# Mutating a nanobody against the TubC docking domain

The starting design is a 118-residue nanobody, modelled with all three CDRs and part of its framework against a TubC N-terminal docking domain-containing protein from Bacillales. Everything said here about structure and binding comes from computation, not experiment.

Target: MIELLSRCEREGNSLSLEGDGIRVENIAQLPANLKNEITANKNELIKALNRDLLAIENCILIGIPGTLYTWTVSRFTFAYVEYVDGEWIATRETYKPGVRTATSHKVIAKGNTFEYVFNEFVGYKNFITSNKK

Starting nanobody: QVQLQESGGGLVQAGGSLRLSCAASAAISIYENMGWYRQAPGKERAAAAAAYYGGLTNAADSVKGRFTISRDNAKNTVYLQMNSLKPEDTAVYYCAAFEFSPGPTFYWGQGTQVTVSS

This is the structural model for those sequences.
Amino acid sequence: MIELLSRCEREGNSLSLEGDGIRVENIAQLPANLKNEITANKNELIKALNRDLLAIENCILIGIPGTLYTWTVSRFTFAYVEYVDGEWIATRETYKPGVRTATSHKVIAKGNTFEYVFNEFVGYKNFITSNKK
Amino acid sequence: QVQLQESGGGLVQAGGSLRLSCAASAAISIYENMGWYRQAPGKERAAAAAAYYGGLTNAADSVKGRFTISRDNAKNTVYLQMNSLKPEDTAVYYCAAFEFSPGPTFYWGQGTQVTVSS
């Protein structure tokens, strides 16, 4: 899925939602192999594009299109929504400078649907933002 | 590895405009989101705007409608057009690129000072 989005972007065939379907930029220049892959993965692409738009609507960064979303809590603390091992998980992690292994890790929510976990994640963001006053 | 260089900061009166630029040392894939963060005195560094694949962009609520982010992939450069500037926009502005494989990696610029006088 992610590789398909990246290849389309590199070819100048950026994907976006249009009505119930997918708009392909510069469709006259779309390679046949990419067209076949888009068609074969249409439903999952639409779901991924919708997740990305929902993140944008909520001022949540897209970390990995369709798969990982992030919000920076502070310089070394980040919150994520990510698809891992067949489920969605929202977490909060803190890092030491220059270290790629988290020094703390907390689950905010997890579940089988993106919408549930993402709504809990947005609730977390709103709670944190309101309490910083 | 990506190295980022900001430019375009400075002093401007309230209501004025500035355009920040950030040049990256390497090509930016759609999985390396680029954006602008800012840090006001005594505050935590916070996201201001981000640019993604397909021309998608995001902005913090406090700057929506005033700040516009754009990306020129041919030049490996991201721009932040800041209009209708307010004194509360005074901050150091950092360009950032993000990579999440494996784990989170942030590539930060050195920062550029933006000062908005009343």

Numbering runs sequentially along each chain, not by an antibody scheme. CDR1 rests on the target's helix at Ile2, Leu5 and Ser6. CDR2 lies against target Leu49, Asp52 and Ile56 and the strand carrying Leu61 and Ile62. CDR3 covers target Leu68, Thr70, Phe78 and Tyr80, while the framework reaches target Thr72 and Ser74. Below, mutated residues belong to the nanobody, and the partners they touch belong to the target.

## Round 1: N33L and L56F

Asn33 in CDR1 hydrogen-bonds to the backbone of target Ile62 and Gly63, and Leu56 in CDR2 rests on target Ile56. With both replaced, the modelled interaction gets much weaker, and the mutations are dropped. No reliable pose emerges, so lost hydrogen bonds and added bulk remain equally possible causes.

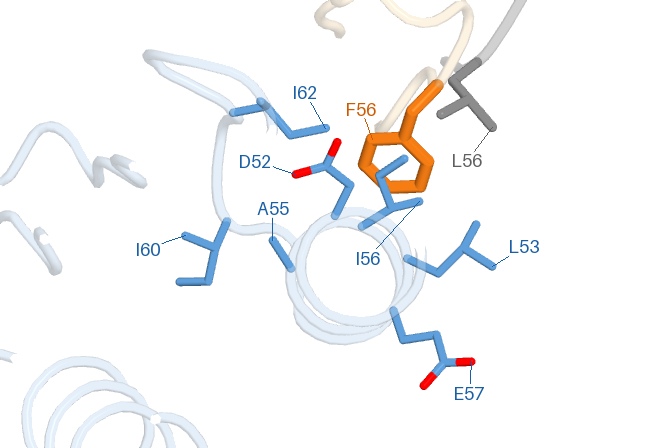
L56F overlaid on the earlier pose near target Leu53, Ile56 and Ile62, with the old side chain gray, the new one orange and target residues blue. Each close-up shows one of several predicted models, with close polar atoms joined by dashes; a bond that most other predictions lack is treated as absent in the text.

## Round 2: P104I

Pro104 in CDR3 lies against target Tyr80 and Tyr95. Isoleucine here is predicted to weaken binding sharply and is set aside. The model cannot place this variant with confidence; perhaps a β-branched side chain suits the loop poorly.

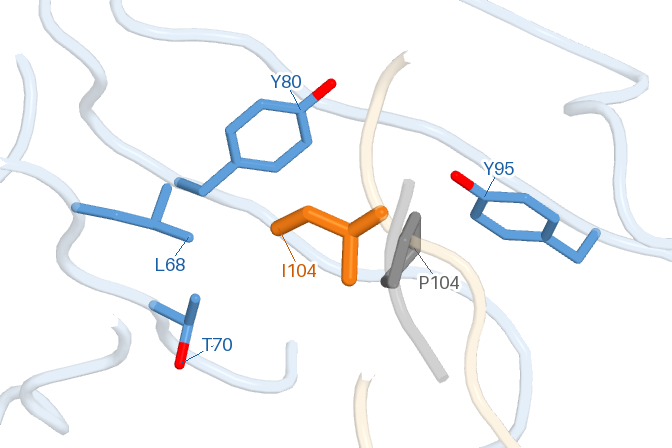
P104I beside target Leu68, Thr70, Tyr80 and Tyr95.

## Round 3: L56Y and S101T

Leu56 contacts target Ile56, while Ser101 in CDR3 only grazes target Arg100. Predicted affinity decreases, so the starting design stays. The pose is again uncertain. Both aromatic replacements of Leu56 have fared poorly, but neither is tested alone.

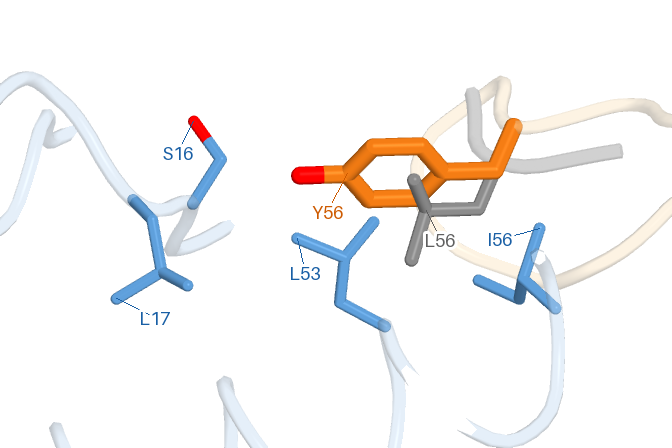
L56Y near target Leu17, Leu53 and Ile56.

## Round 4: P104K

Pro104, against target Tyr80 and Tyr95, now becomes lysine. The modelled interaction gets stronger, and this design becomes the running best. Lys104 keeps the Tyr80 contact and forms a salt bridge with target Glu82, although hydrogen bonds from nanobody Tyr31 and Pro102 disappear. Lysine probably suits the site because its aliphatic stem can lie on the ring while its charge reaches the acid, which isoleucine cannot do.

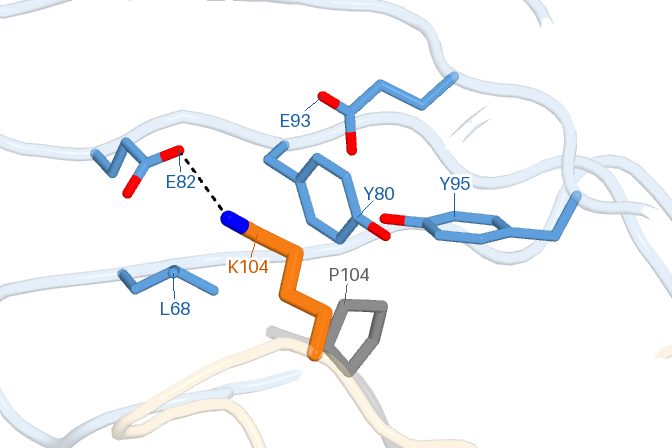
P104K with target Tyr80, Glu82, Glu93 and Tyr95.

## Round 5: G54F and N58S

In CDR2, the Gly54 backbone hydrogen-bonds to target Glu9. Asn58 touches target Ile56 and Leu61 and bonds to the Ile60 backbone. Predicted affinity increases, and both mutations carry forward. Phe54 nestles against target Leu5, Cys8, Glu9, Ser14 and Leu15, while Ser58 retains only Ile56. Covering surface that glycine leaves bare is a plausible explanation, though the two contributions are not separated.

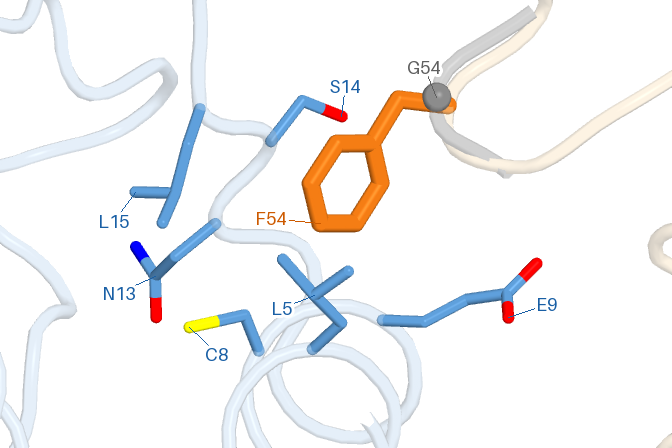
G54F among target Leu5, Cys8, Glu9, Ser14 and Leu15.

## Round 6: T57V

Thr57 in CDR2 just brushes target Ile56. Exchanging its hydroxyl for a methyl is predicted to destabilize the complex greatly, and threonine stays. Val57 has no lasting partner, the pose shifts, and nanobody Asn33 loses its bond to the target's Ile62 backbone. The hydroxyl may help hold the loop in shape.

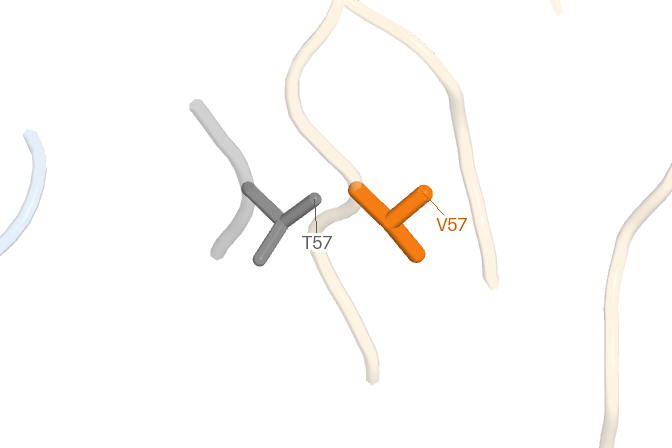
T57V, with no target residue near enough to draw.

## Round 7: F54L

Phe54 spans target Leu5, Cys8, Glu9, Ser14 and Leu15. With leucine the nanobody is less likely to bind, by the model, so phenylalanine remains. Leu54 misses Leu5, and the neighbouring Tyr53 loses its packing against target Leu49 and Asp52. The larger ring seems to fill the site better.

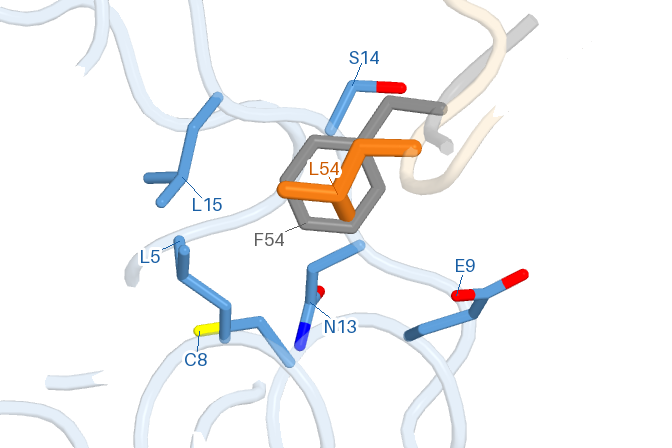
F54L among target Leu5, Cys8, Glu9, Ser14 and Leu15.

## Round 8: K104P

Lys104 lies on target Tyr80 and Tyr95 and pairs with Glu82. Restoring proline makes the modelled interaction weaker, so lysine is retained. Pro104 touches only Tyr80, which supports the inference that the salt bridge matters.

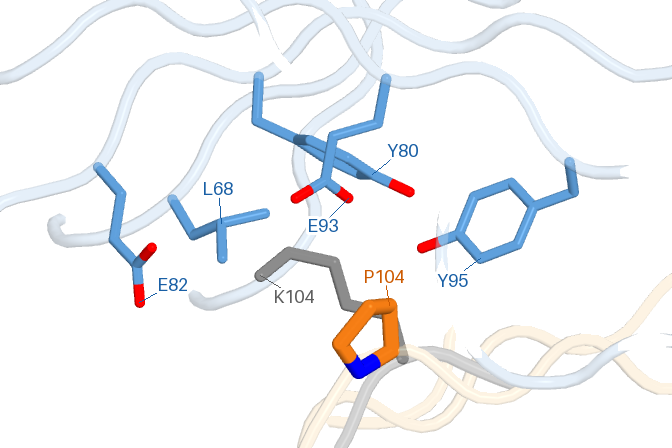
K104P with target Tyr80, Glu82 and Tyr95.

## Round 9: Y52F

Tyr52 in CDR2 sits against target Ile56, Leu61 and Ile62. Predicted affinity decreases steeply without its hydroxyl, and the running best stands. There is no dependable pose, and the earlier packing contacts do not explain so large an effect.

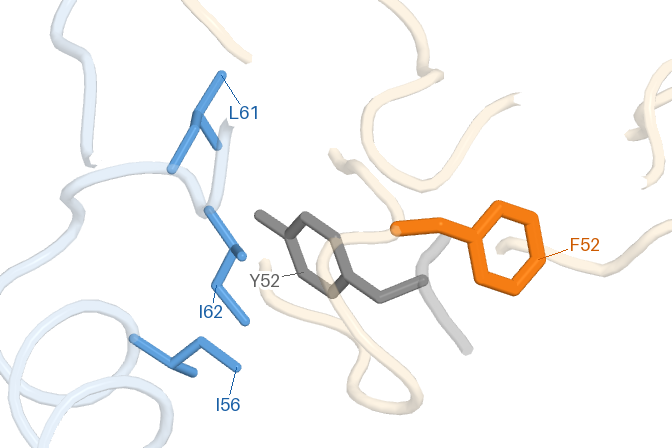
Y52F overlaid on the earlier pose beside target Ile56, Leu61 and Ile62.

## Round 10: A50F and F54Y

Ala50 in CDR2 lightly touches target Leu61, and Phe54 occupies the patch around target Leu5 and Leu15. The pair is predicted to weaken binding and is not kept. Phe50 settles on Leu61. Tyr54 bonds to the Leu5 backbone but loses Cys8, Glu9 and Leu15. The hydroxyl may displace the ring, although Phe50 could also be responsible.

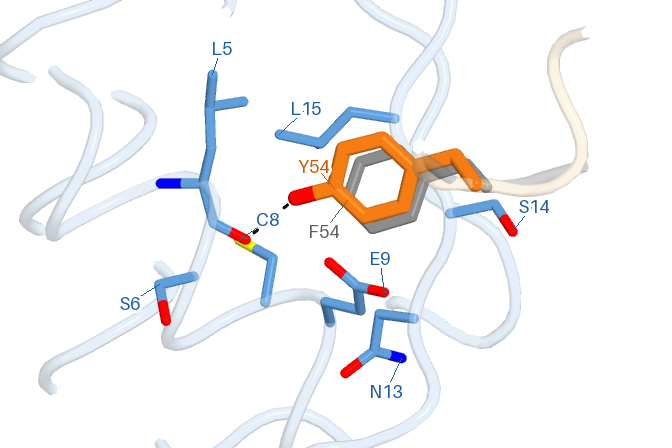
F54Y among target Leu5, Cys8, Glu9, Ser14 and Leu15.

## Round 11: F100S and K104L

Phe100 in CDR3 covers target Gly63, Ile64, Leu68, Thr70 and Tyr80, and Lys104 pairs with target Glu82. By the model, the double mutant is far less likely to bind, and it is discarded. No trustworthy pose is found. Losing either the buried ring or the charge could account for this.

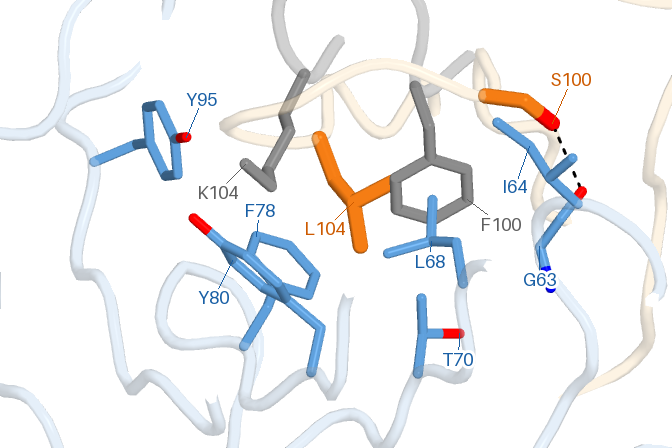
F100S and K104L near target Ile64, Leu68, Thr70, Tyr80 and Tyr95.

## Round 12: Y31F, E32F and F106W

Tyr31 and Glu32 in CDR1 have no steady partner in the running best, while Phe106 in CDR3 touches target Phe78 and Tyr95. Together the mutations are predicted to stabilize the complex, and all are adopted. Phe31 remains unengaged, but Phe32 reaches target Ile2, Leu5 and Pro65. Trp106 lies on target Thr70 and Phe78 and hydrogen-bonds to Tyr80. Both the new nonpolar contact and the indole's ability to donate a hydrogen bond may contribute.

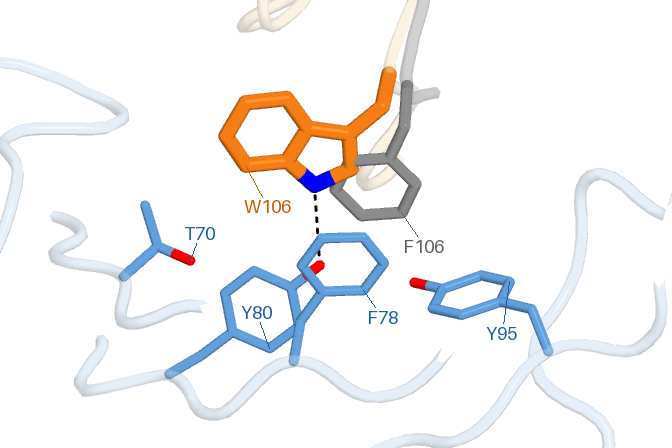
F106W with target Thr70, Phe78, Tyr80 and Tyr95.

## Round 13: T105L

Thr105 in CDR3 makes only glancing contact with target Arg100. The modelled interaction gets far weaker with leucine, so Thr105 stays. Leu105 does lean on Arg100, but nanobody Trp106 loses its bond to target Tyr80, and nanobody Phe32 and Tyr53 leave target Leu5. The local gain seems to unsettle the wider fit.

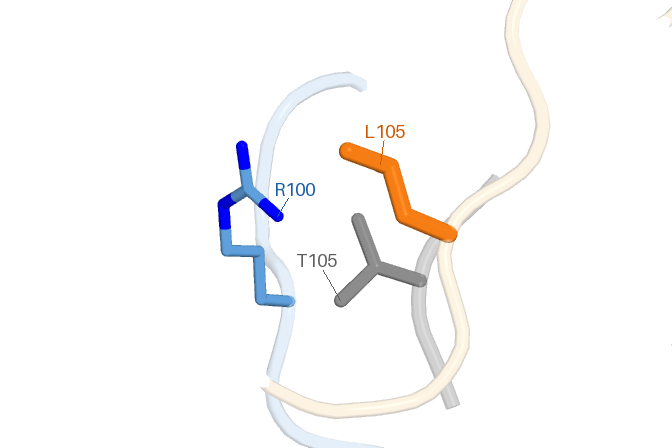
T105L beside target Arg100.

## Round 14: N33F and F98L

Asn33 bonds to the backbone of target Ile62, and Phe98 in CDR3 contacts target Gly63, Leu68 and Tyr80. This pair is predicted to strengthen binding and joins the running best. Phe33 rests on target Leu61, while Leu98 only skims Thr70 and Tyr80. CDR1 rearranges: Phe31 gains target Ile2 and Leu5, and Phe32 gives up Leu5 and Pro65. The smaller Leu98 may make room for Phe33, but neither is tested alone.

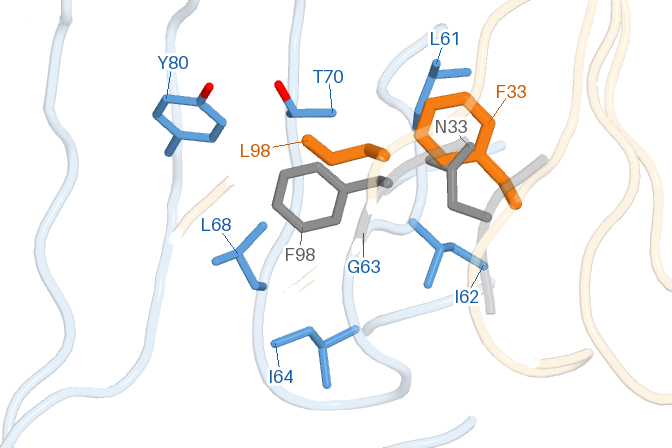
N33F and F98L near target Leu61, Ile62, Gly63, Leu68 and Tyr80.

## Round 15: Y53N and L98R

Tyr53 in CDR2 lies among target Leu5, Leu49, Asp52 and Pro65 and hydrogen-bonds to Asp52. Leu98 skims target Thr70 and Tyr80. Predicted affinity decreases drastically, and neither mutation is kept. With no convincing pose, the cause could be the missing ring, a charge on a largely nonpolar surface, or both.

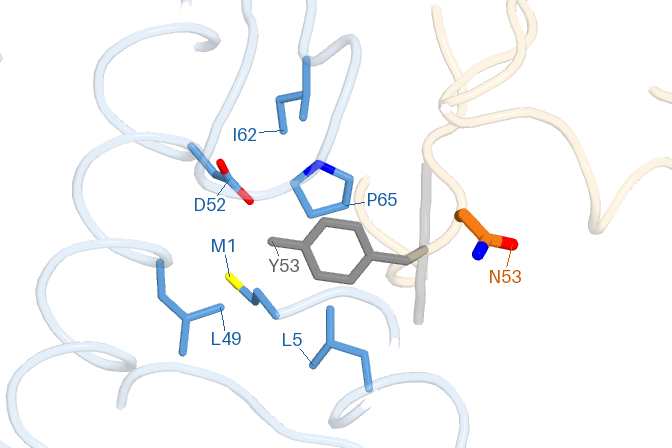
Y53N overlaid on the earlier pose near target Leu5, Leu49, Asp52 and Pro65.

## The final design

The round 14 design is the best overall, carrying Y31F, E32F, N33F, G54F, N58S, F98L, P104K and F106W. Its interface is modelled with confidence, and its predicted binding is far stronger than the starting design's.

Final nanobody: QVQLQESGGGLVQAGGSLRLSCAASAAISIFFFMGWYRQAPGKERAAAAAAYYFGLTSAADSVKGRFTISRDNAKNTVYLQMNSLKPEDTAVYYCAALEFSPGKTWYWGQGTQVTVSS

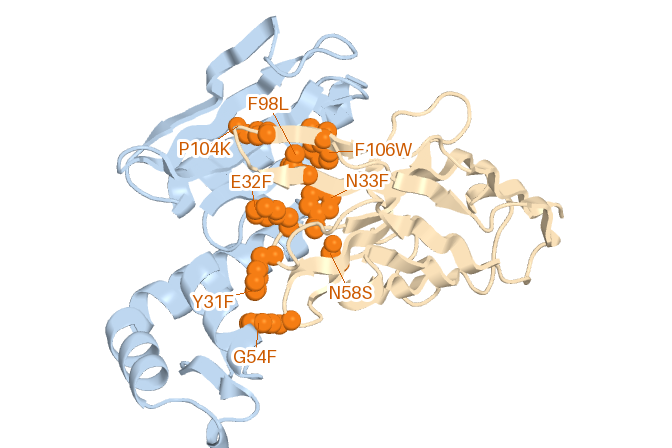
The final complex, with the target pale blue, the nanobody pale orange and the changed side chains as orange spheres.

## What this target wants

The predictions favor broad aromatic coverage with a few well-placed polar contacts. On the nanobody, Phe54 fits the patch around target Leu5 and Leu15 better than leucine does, and Lys104 offers a positive charge to target Glu82. Tyr52 belongs against target Ile56 and Ile62, hydroxyl included.

Other favored nanobody residues are tested only in combination: phenylalanines at 31 to 33 facing target Ile2, Leu5 and Leu61, Tyr53 bonding to target Asp52, Phe100 over target Ile64 and Leu68, and Trp106 at target Phe78 and Tyr80.

The predictions argue against isoleucine or proline at nanobody position 104 and, less certainly, aromatics at 56. They also disfavor swapping Thr57 for valine or Thr105 for leucine, even though both threonines hardly touch the target.